Engineer: The target is phosphoheptose isomerase, and the site combines its N-terminal helix with a loop and helix much later in the chain.

Its sequence: MNWQEKIAVHQAVFAQLGEQEATVEAMGAIIVRSLQSGGRIFMAGNGGSAADAQHFAAELTGRFVTERRPLAGIALTTDTSALTAIANDYGYDEVFARQLAGLAQAGDVFVGISTSGNSPNVLKALAVAQEKGVHTLGLSGRDGGKMATLCEHCLVVPSRITAHIQEAHIFAIHHLCALVDQAFPVSASES

The starting 64-residue minibinder: SDDENAKYDEYEFLLGMDLLRGLDPEAYKAFEAAEDDGGVDMNELFRKLRKYAKKILRENGYKV

Analyst: All structures and binding changes here are computed predictions, not observations. Each step alters the parent, the best binder so far.

Engineer: Binder Leu15 rests against target Met1 and Ile161. Does leucine 15 to serine improve or worsen binding?

Analyst: It improves predicted binding and is kept. Serine touches only Met1, and binder Asp18 and Leu23 also lose contacts. The contacts don't explain the gain, though leucine may have crowded this spot.

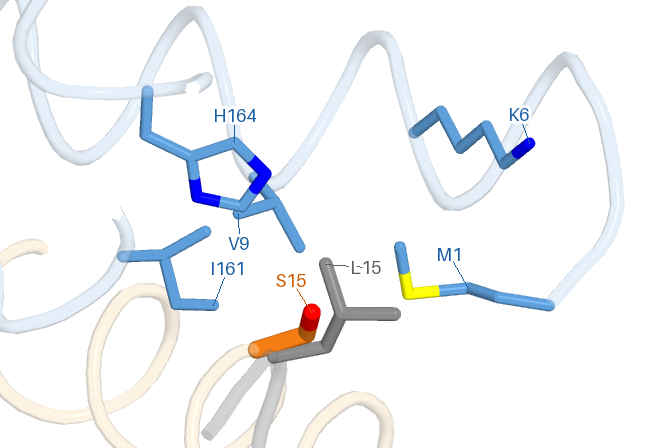
Leucine 15 to serine, old side chain gray and new orange, with target Met1, Val9 and Ile161 in blue. The close-ups each come from a single predicted structure, whose polar contacts are dashed; the text follows the consensus of the predictions, so the two can differ.

Engineer: Ser15 touches target Met1, and Arg21 meets target Gln16 and Pro158. What is the net effect of serine 15 to methionine with arginine 21 to methionine?

Analyst: A predicted loss, so the parent stays. Met15 adds target Lys6, Val9, Ile161 and His164, and Met21's backbone hydrogen-bonds to Gln16. More contact need not mean a better fit.

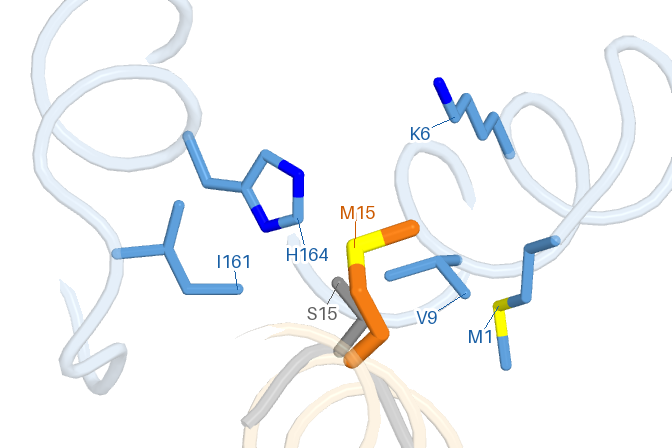
Serine 15 to methionine, with target Met1, Ile161 and His164.

Engineer: Tyr11 contacts target Met1 and Ile161, Phe13 grazes Arg160, and Tyr62 touches Ala8 and hydrogen-bonds to Gln11. Could tyrosine 11 to serine, phenylalanine 13 to tryptophan, arginine 21 to phenylalanine and tyrosine 62 to isoleucine boost affinity?

Analyst: No, predicted affinity drops sharply. No reliable bound arrangement emerges, and the cause can't be assigned to one change.

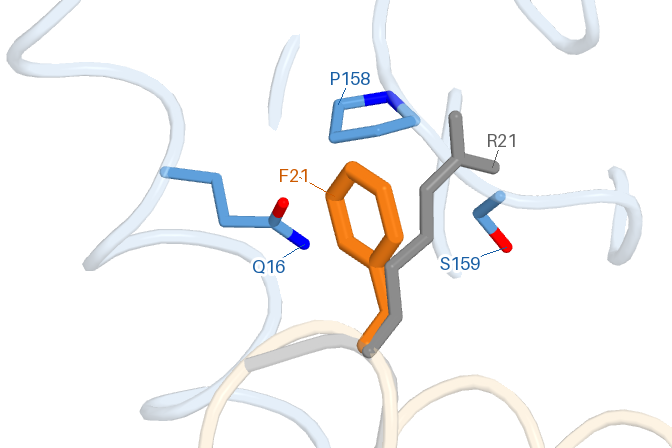
Arginine 21 to phenylalanine, overlaid on the parent's pose, with target Gln16 and Pro158.

Engineer: Asp18 touches target Val13 and hydrogen-bonds to Ser159 and His164. Does aspartate 18 to methionine, with tyrosine 62 to leucine, leave binding intact?

Analyst: No, modelled binding is badly impaired, and the binder's placement becomes uncertain. Methionine can't reproduce aspartate's hydrogen bonds, a plausible cause, though the tyrosine is lost too.

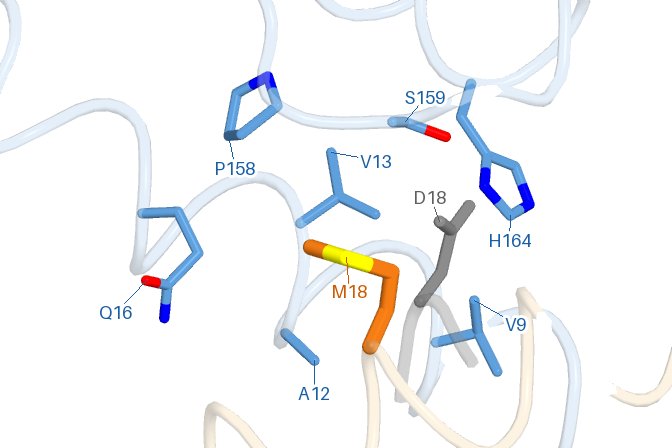
Aspartate 18 to methionine, with target Val13, Ser159 and His164.

Engineer: Glu35 forms a salt bridge with target Arg160. How would glutamate 35 to lysine, with tyrosine 11 to phenylalanine, change engagement?

Analyst: It greatly weakens predicted engagement. Phe11 keeps target Ile161 but loses Met1, and the bridge disappears. Lysine may repel Arg160, although neither change is isolated.

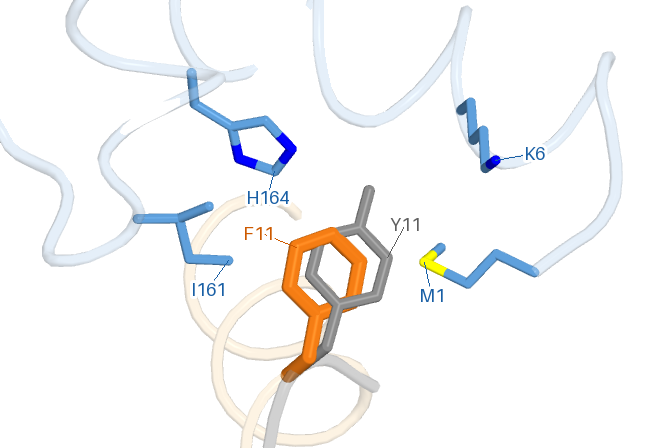
Tyrosine 11 to phenylalanine, with target Met1 and Ile161.

Engineer: Gly16 has no lasting contact, while Arg21 still meets target Gln16 and Pro158. Tell me if glycine 16 to tyrosine with arginine 21 to glutamine compromises binding.

Analyst: It doesn't; predicted binding strengthens, and both carry forward. Tyr16 lies against target Met1 and hydrogen-bonds to Glu5, Ser15 gains target Val9, and Gln21 only brushes arginine's old partners. Tyrosine's new reach may explain it, but glutamine could contribute.

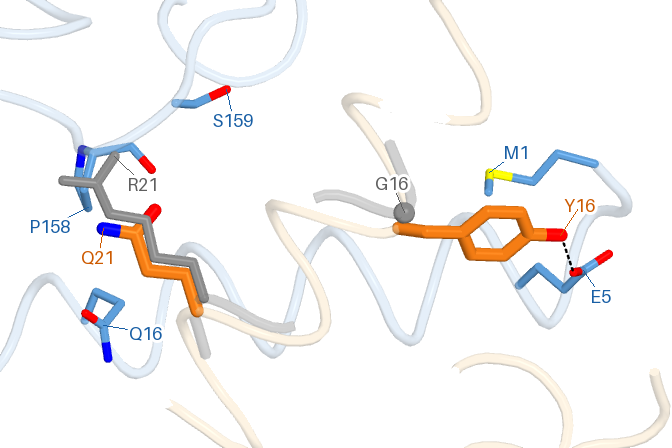
Glycine 16 to tyrosine and arginine 21 to glutamine, with target Met1, Glu5, Gln16 and Pro158.

Engineer: Leu57 touches target Glu5, Tyr62 meets Ala8 and Gln11, and binder Glu32 and Asp36 lack stable contacts. Do glutamate 32 to aspartate, aspartate 36 to lysine, leucine 57 to methionine and tyrosine 62 to phenylalanine improve or worsen binding?

Analyst: They improve computed binding, and all four join the parent. Met57 adds target Ala8, Phe62 trades the Gln11 hydrogen bond for packing along Ile7, Ala8 and Gln11, and binder Val64 gains Gln4. Positions 32 and 36 stay unengaged, so better nonpolar coverage of the helix seems likeliest.

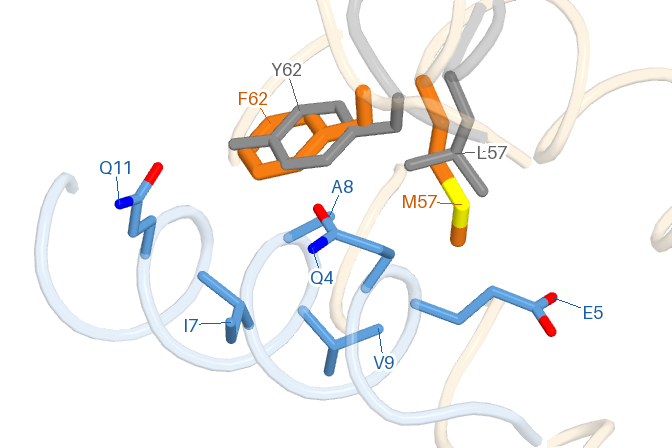
Leucine 57 to methionine and tyrosine 62 to phenylalanine, with target Glu5, Ile7, Ala8 and Gln11.

Engineer: Leu19 sits on target Ala8 and Val9, and binder Glu4 has no regular partner. What is the net effect of glutamate 4 to aspartate, serine 15 to methionine, leucine 19 to tyrosine and phenylalanine 62 to tyrosine?

Analyst: A large predicted loss. Met15 again reaches target Ile161 and His164, Tyr19 adds Ala12, and Tyr62 regains its hydrogen bond but loses Ile7. Bulk at 15 and hydroxyls against nonpolar surface are both suspects.

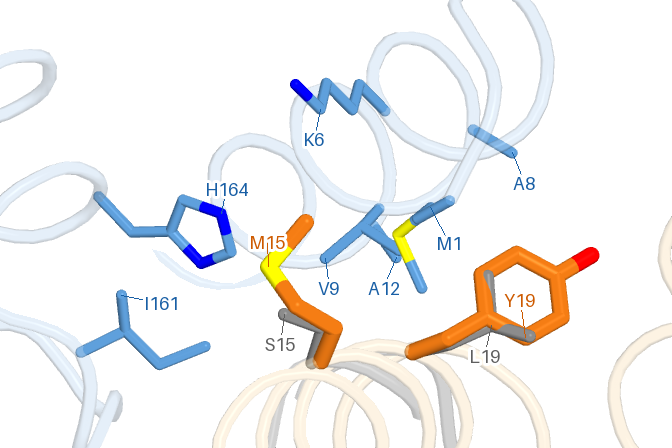
Serine 15 to methionine and leucine 19 to tyrosine, with target Val9, Ala12 and Ile161.

Engineer: Ser15 touches target Met1 and Val9, and Lys54 skims Glu5. Could serine 15 to phenylalanine with lysine 54 to histidine boost affinity?

Analyst: No, affinity is expected to fall. His54 hydrogen-bonds to Glu5 and Phe15 spreads as far as target His164, but binder Glu12 loses its hydrogen bond to Met1's backbone, and Tyr16 loses Met1. The ring may displace the target's N-terminus.

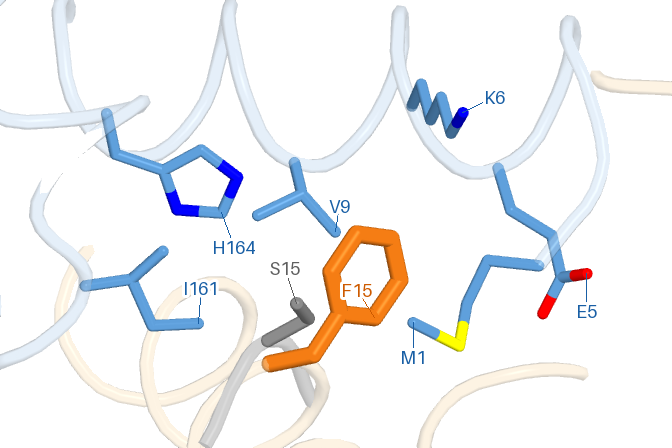
Serine 15 to phenylalanine, with target Met1, Val9 and His164.

Engineer: Val64 touches target Gln4 and Glu5, on the helix that Leu19 and Phe62 cover. Do leucine 19 to arginine, glutamate 35 to leucine, phenylalanine 62 to tryptophan and valine 64 to threonine leave binding intact?

Analyst: No, predicted binding suffers severely, with no trustworthy complex to inspect. Arginine's charge on a nonpolar patch is one possible cause.

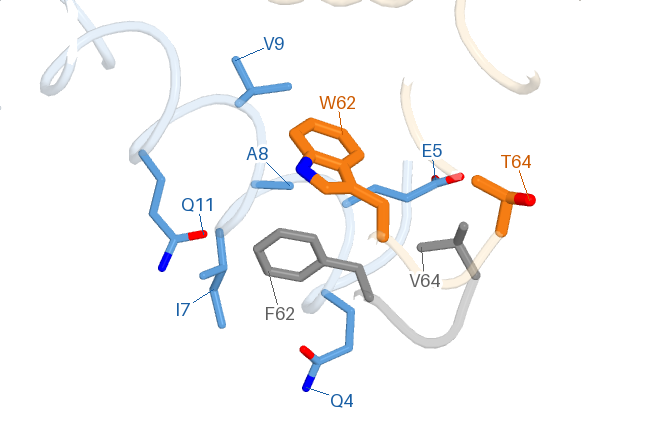
Phenylalanine 62 to tryptophan and valine 64 to threonine, with target Gln4, Glu5, Ile7 and Ala8.

Engineer: Glu12 holds target Met1's backbone, Leu14 lies against Arg160 and Ile161, and binder Asn60 lacks a stable contact. How would glutamate 12 to aspartate, leucine 14 to phenylalanine, serine 15 to methionine and asparagine 60 to arginine change engagement?

Analyst: Modelled engagement is far weaker. Asp12 hardly reaches Met1, Met15 extends to Ile161 and His164, and Glu35's salt bridge breaks. Phe14 keeps leucine's partners, and Arg60 gains none. The shorter acid and added bulk may both hurt.

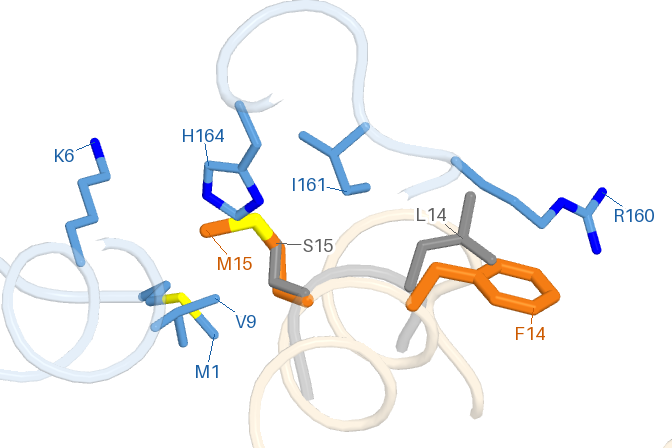
Leucine 14 to phenylalanine and serine 15 to methionine, with target Met1, Arg160 and Ile161.

Engineer: Leu19 covers target Ala8 and Val9, and Leu23 currently touches Ala12. Tell me if leucine 19 to phenylalanine with leucine 23 to valine compromises binding.

Analyst: It doesn't; predicted binding strengthens, making this the parent. Phe19 spans all three residues, Val23 recedes from Ala12, and Tyr16 settles against target Glu5. The smaller valine may make room for the ring.

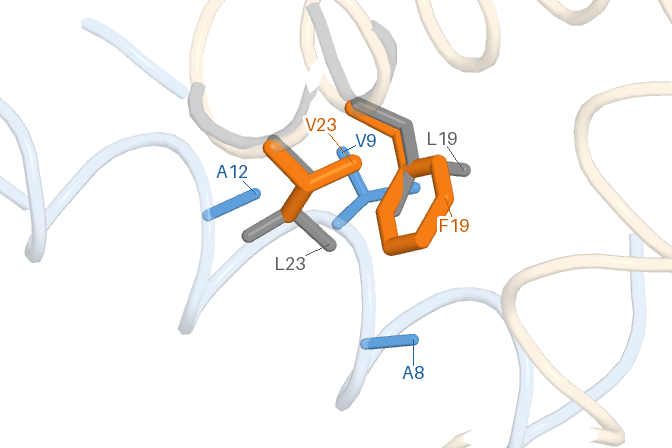
Leucine 19 to phenylalanine and leucine 23 to valine, with target Ala8, Val9 and Ala12.

Engineer: On that same patch, does phenylalanine 19 to aspartate improve or worsen binding?

Analyst: It greatly worsens computed binding. Asp19 retains only target Val9, and binder Tyr16, Met57 and Phe62 each lose a packing contact. Gains elsewhere, including Lys54's salt bridge to target Glu5, apparently can't offset a charge against nonpolar surface.

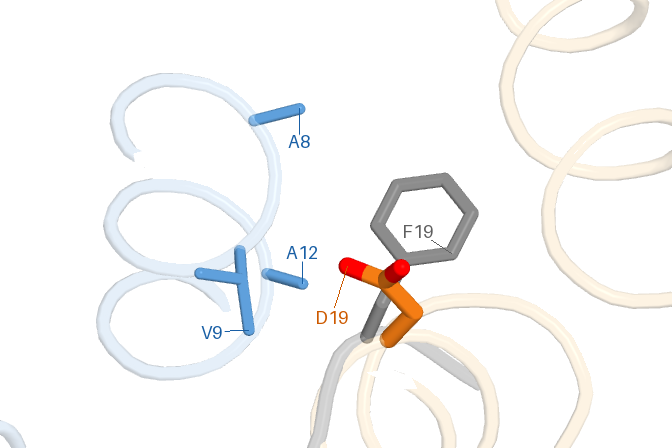
Phenylalanine 19 to aspartate, with target Ala8, Val9 and Ala12.

Engineer: What is the net effect of phenylalanine 19 to lysine there?

Analyst: A large predicted loss. Lys19 only grazes the patch, though Lys54 again pairs with target Glu5. Both charges fare badly, suggesting that this position needs hydrophobic coverage.

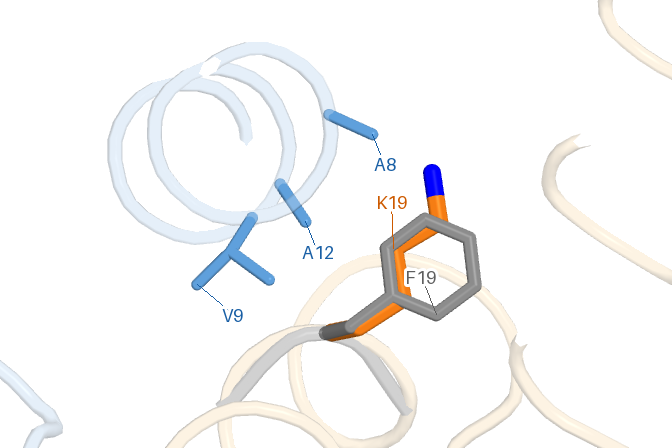
Phenylalanine 19 to lysine, with target Ala8, Val9 and Ala12.

Engineer: Tyr16 contacts target Met1 and hydrogen-bonds to Glu5. Could tyrosine 16 to arginine boost affinity?

Analyst: No, predicted affinity stays about level, so tyrosine remains. Arginine keeps Met1 and forms a salt bridge with Glu5, while some contacts elsewhere shift. Either long side chain with a polar tip seems to serve.

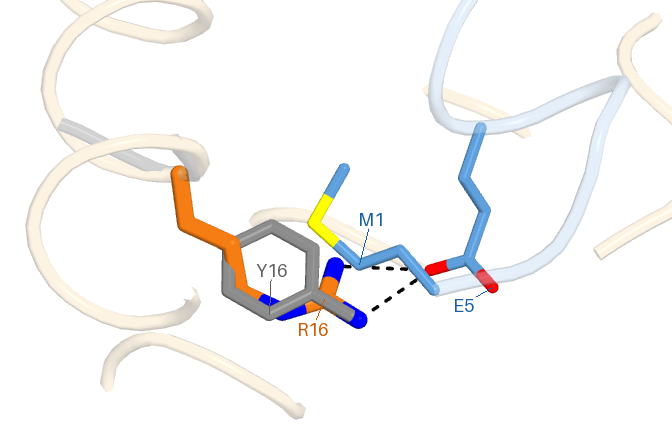
Tyrosine 16 to arginine, with target Met1 and Glu5.

Engineer: Glu35 pairs with target Arg160. Does glutamate 35 to tryptophan leave binding intact?

Analyst: Yes, modelled binding is essentially untouched, and the parent stays. Trp35 just brushes Arg160, but binder Asp32 takes over the salt bridge, which probably compensates.

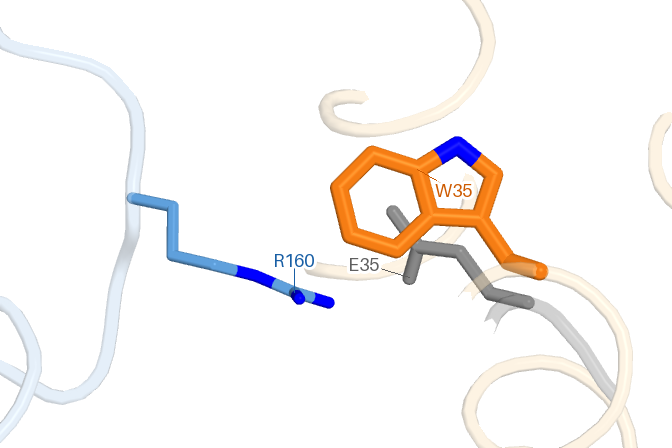
Glutamate 35 to tryptophan, with target Arg160.

Engineer: Phe13 grazes target Arg160, and Ser15 touches Met1 and Val9. How would phenylalanine 13 to glutamine with serine 15 to phenylalanine change engagement?

Analyst: It weakens predicted engagement. Gln13 makes no lasting contact, while Phe15 adds target Glu5, Lys6, Ile161 and His164. Glu12's hydrogen bond and Tyr16's packing with Met1 vanish again, consistent with crowding.

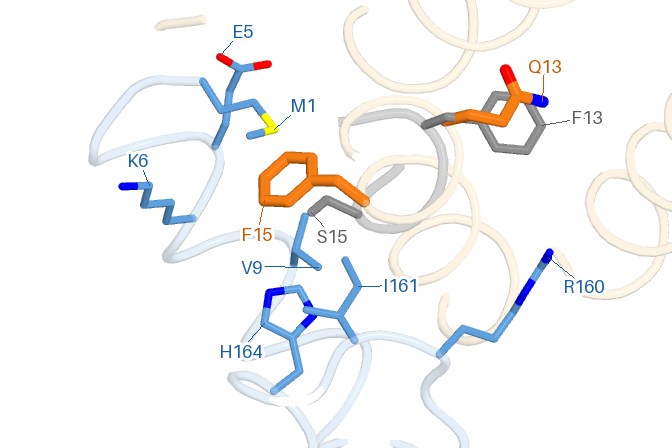
Phenylalanine 13 to glutamine and serine 15 to phenylalanine, with target Met1, Arg160 and Ile161.

Engineer: Which design is best overall?

Analyst: The parent carrying Ser15, Tyr16, Phe19, Gln21, Val23, Asp32, Lys36, Met57 and Phe62. It is predicted to bind far better than the start, with a confidently modelled interface.

Its sequence: SDDENAKYDEYEFLSYMDFLQGVDPEAYKAFDAAEKDGGVDMNELFRKLRKYAKKIMRENGFKV

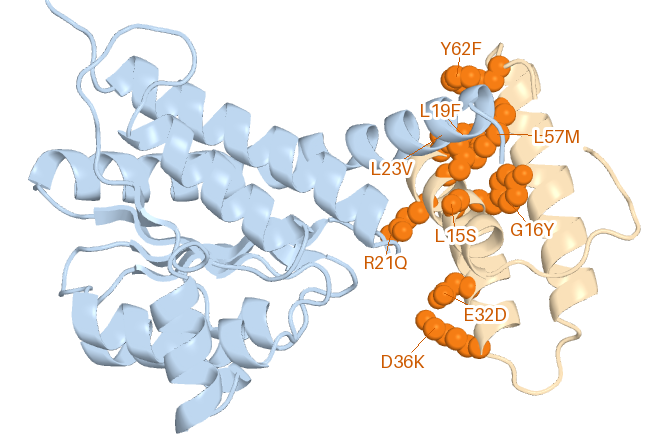
The final complex, target pale blue and binder pale orange, with side chains that differ from the start as orange spheres.

Engineer: What does this target want from a binder?

Analyst: The predictions favor hydrophobic side chains along its N-terminal helix: Phe19 over target Ala8, Val9 and Ala12, Phe62 over Ile7 and Ala8, and Met57 beside Glu5 and Ala8. They favor a small residue at binder position 15, and tyrosine or arginine at 16 to reach target Met1 and Glu5.

At the loop, they favor keeping Tyr11 and Leu14 against target Ile161, Asp18 bonded to Ser159 and His164, and an acid at binder position 35 or 32 for Arg160, though that evidence comes mostly from combined changes. They disfavor charge at 19 and bulk at 15, even when that bulk adds contacts.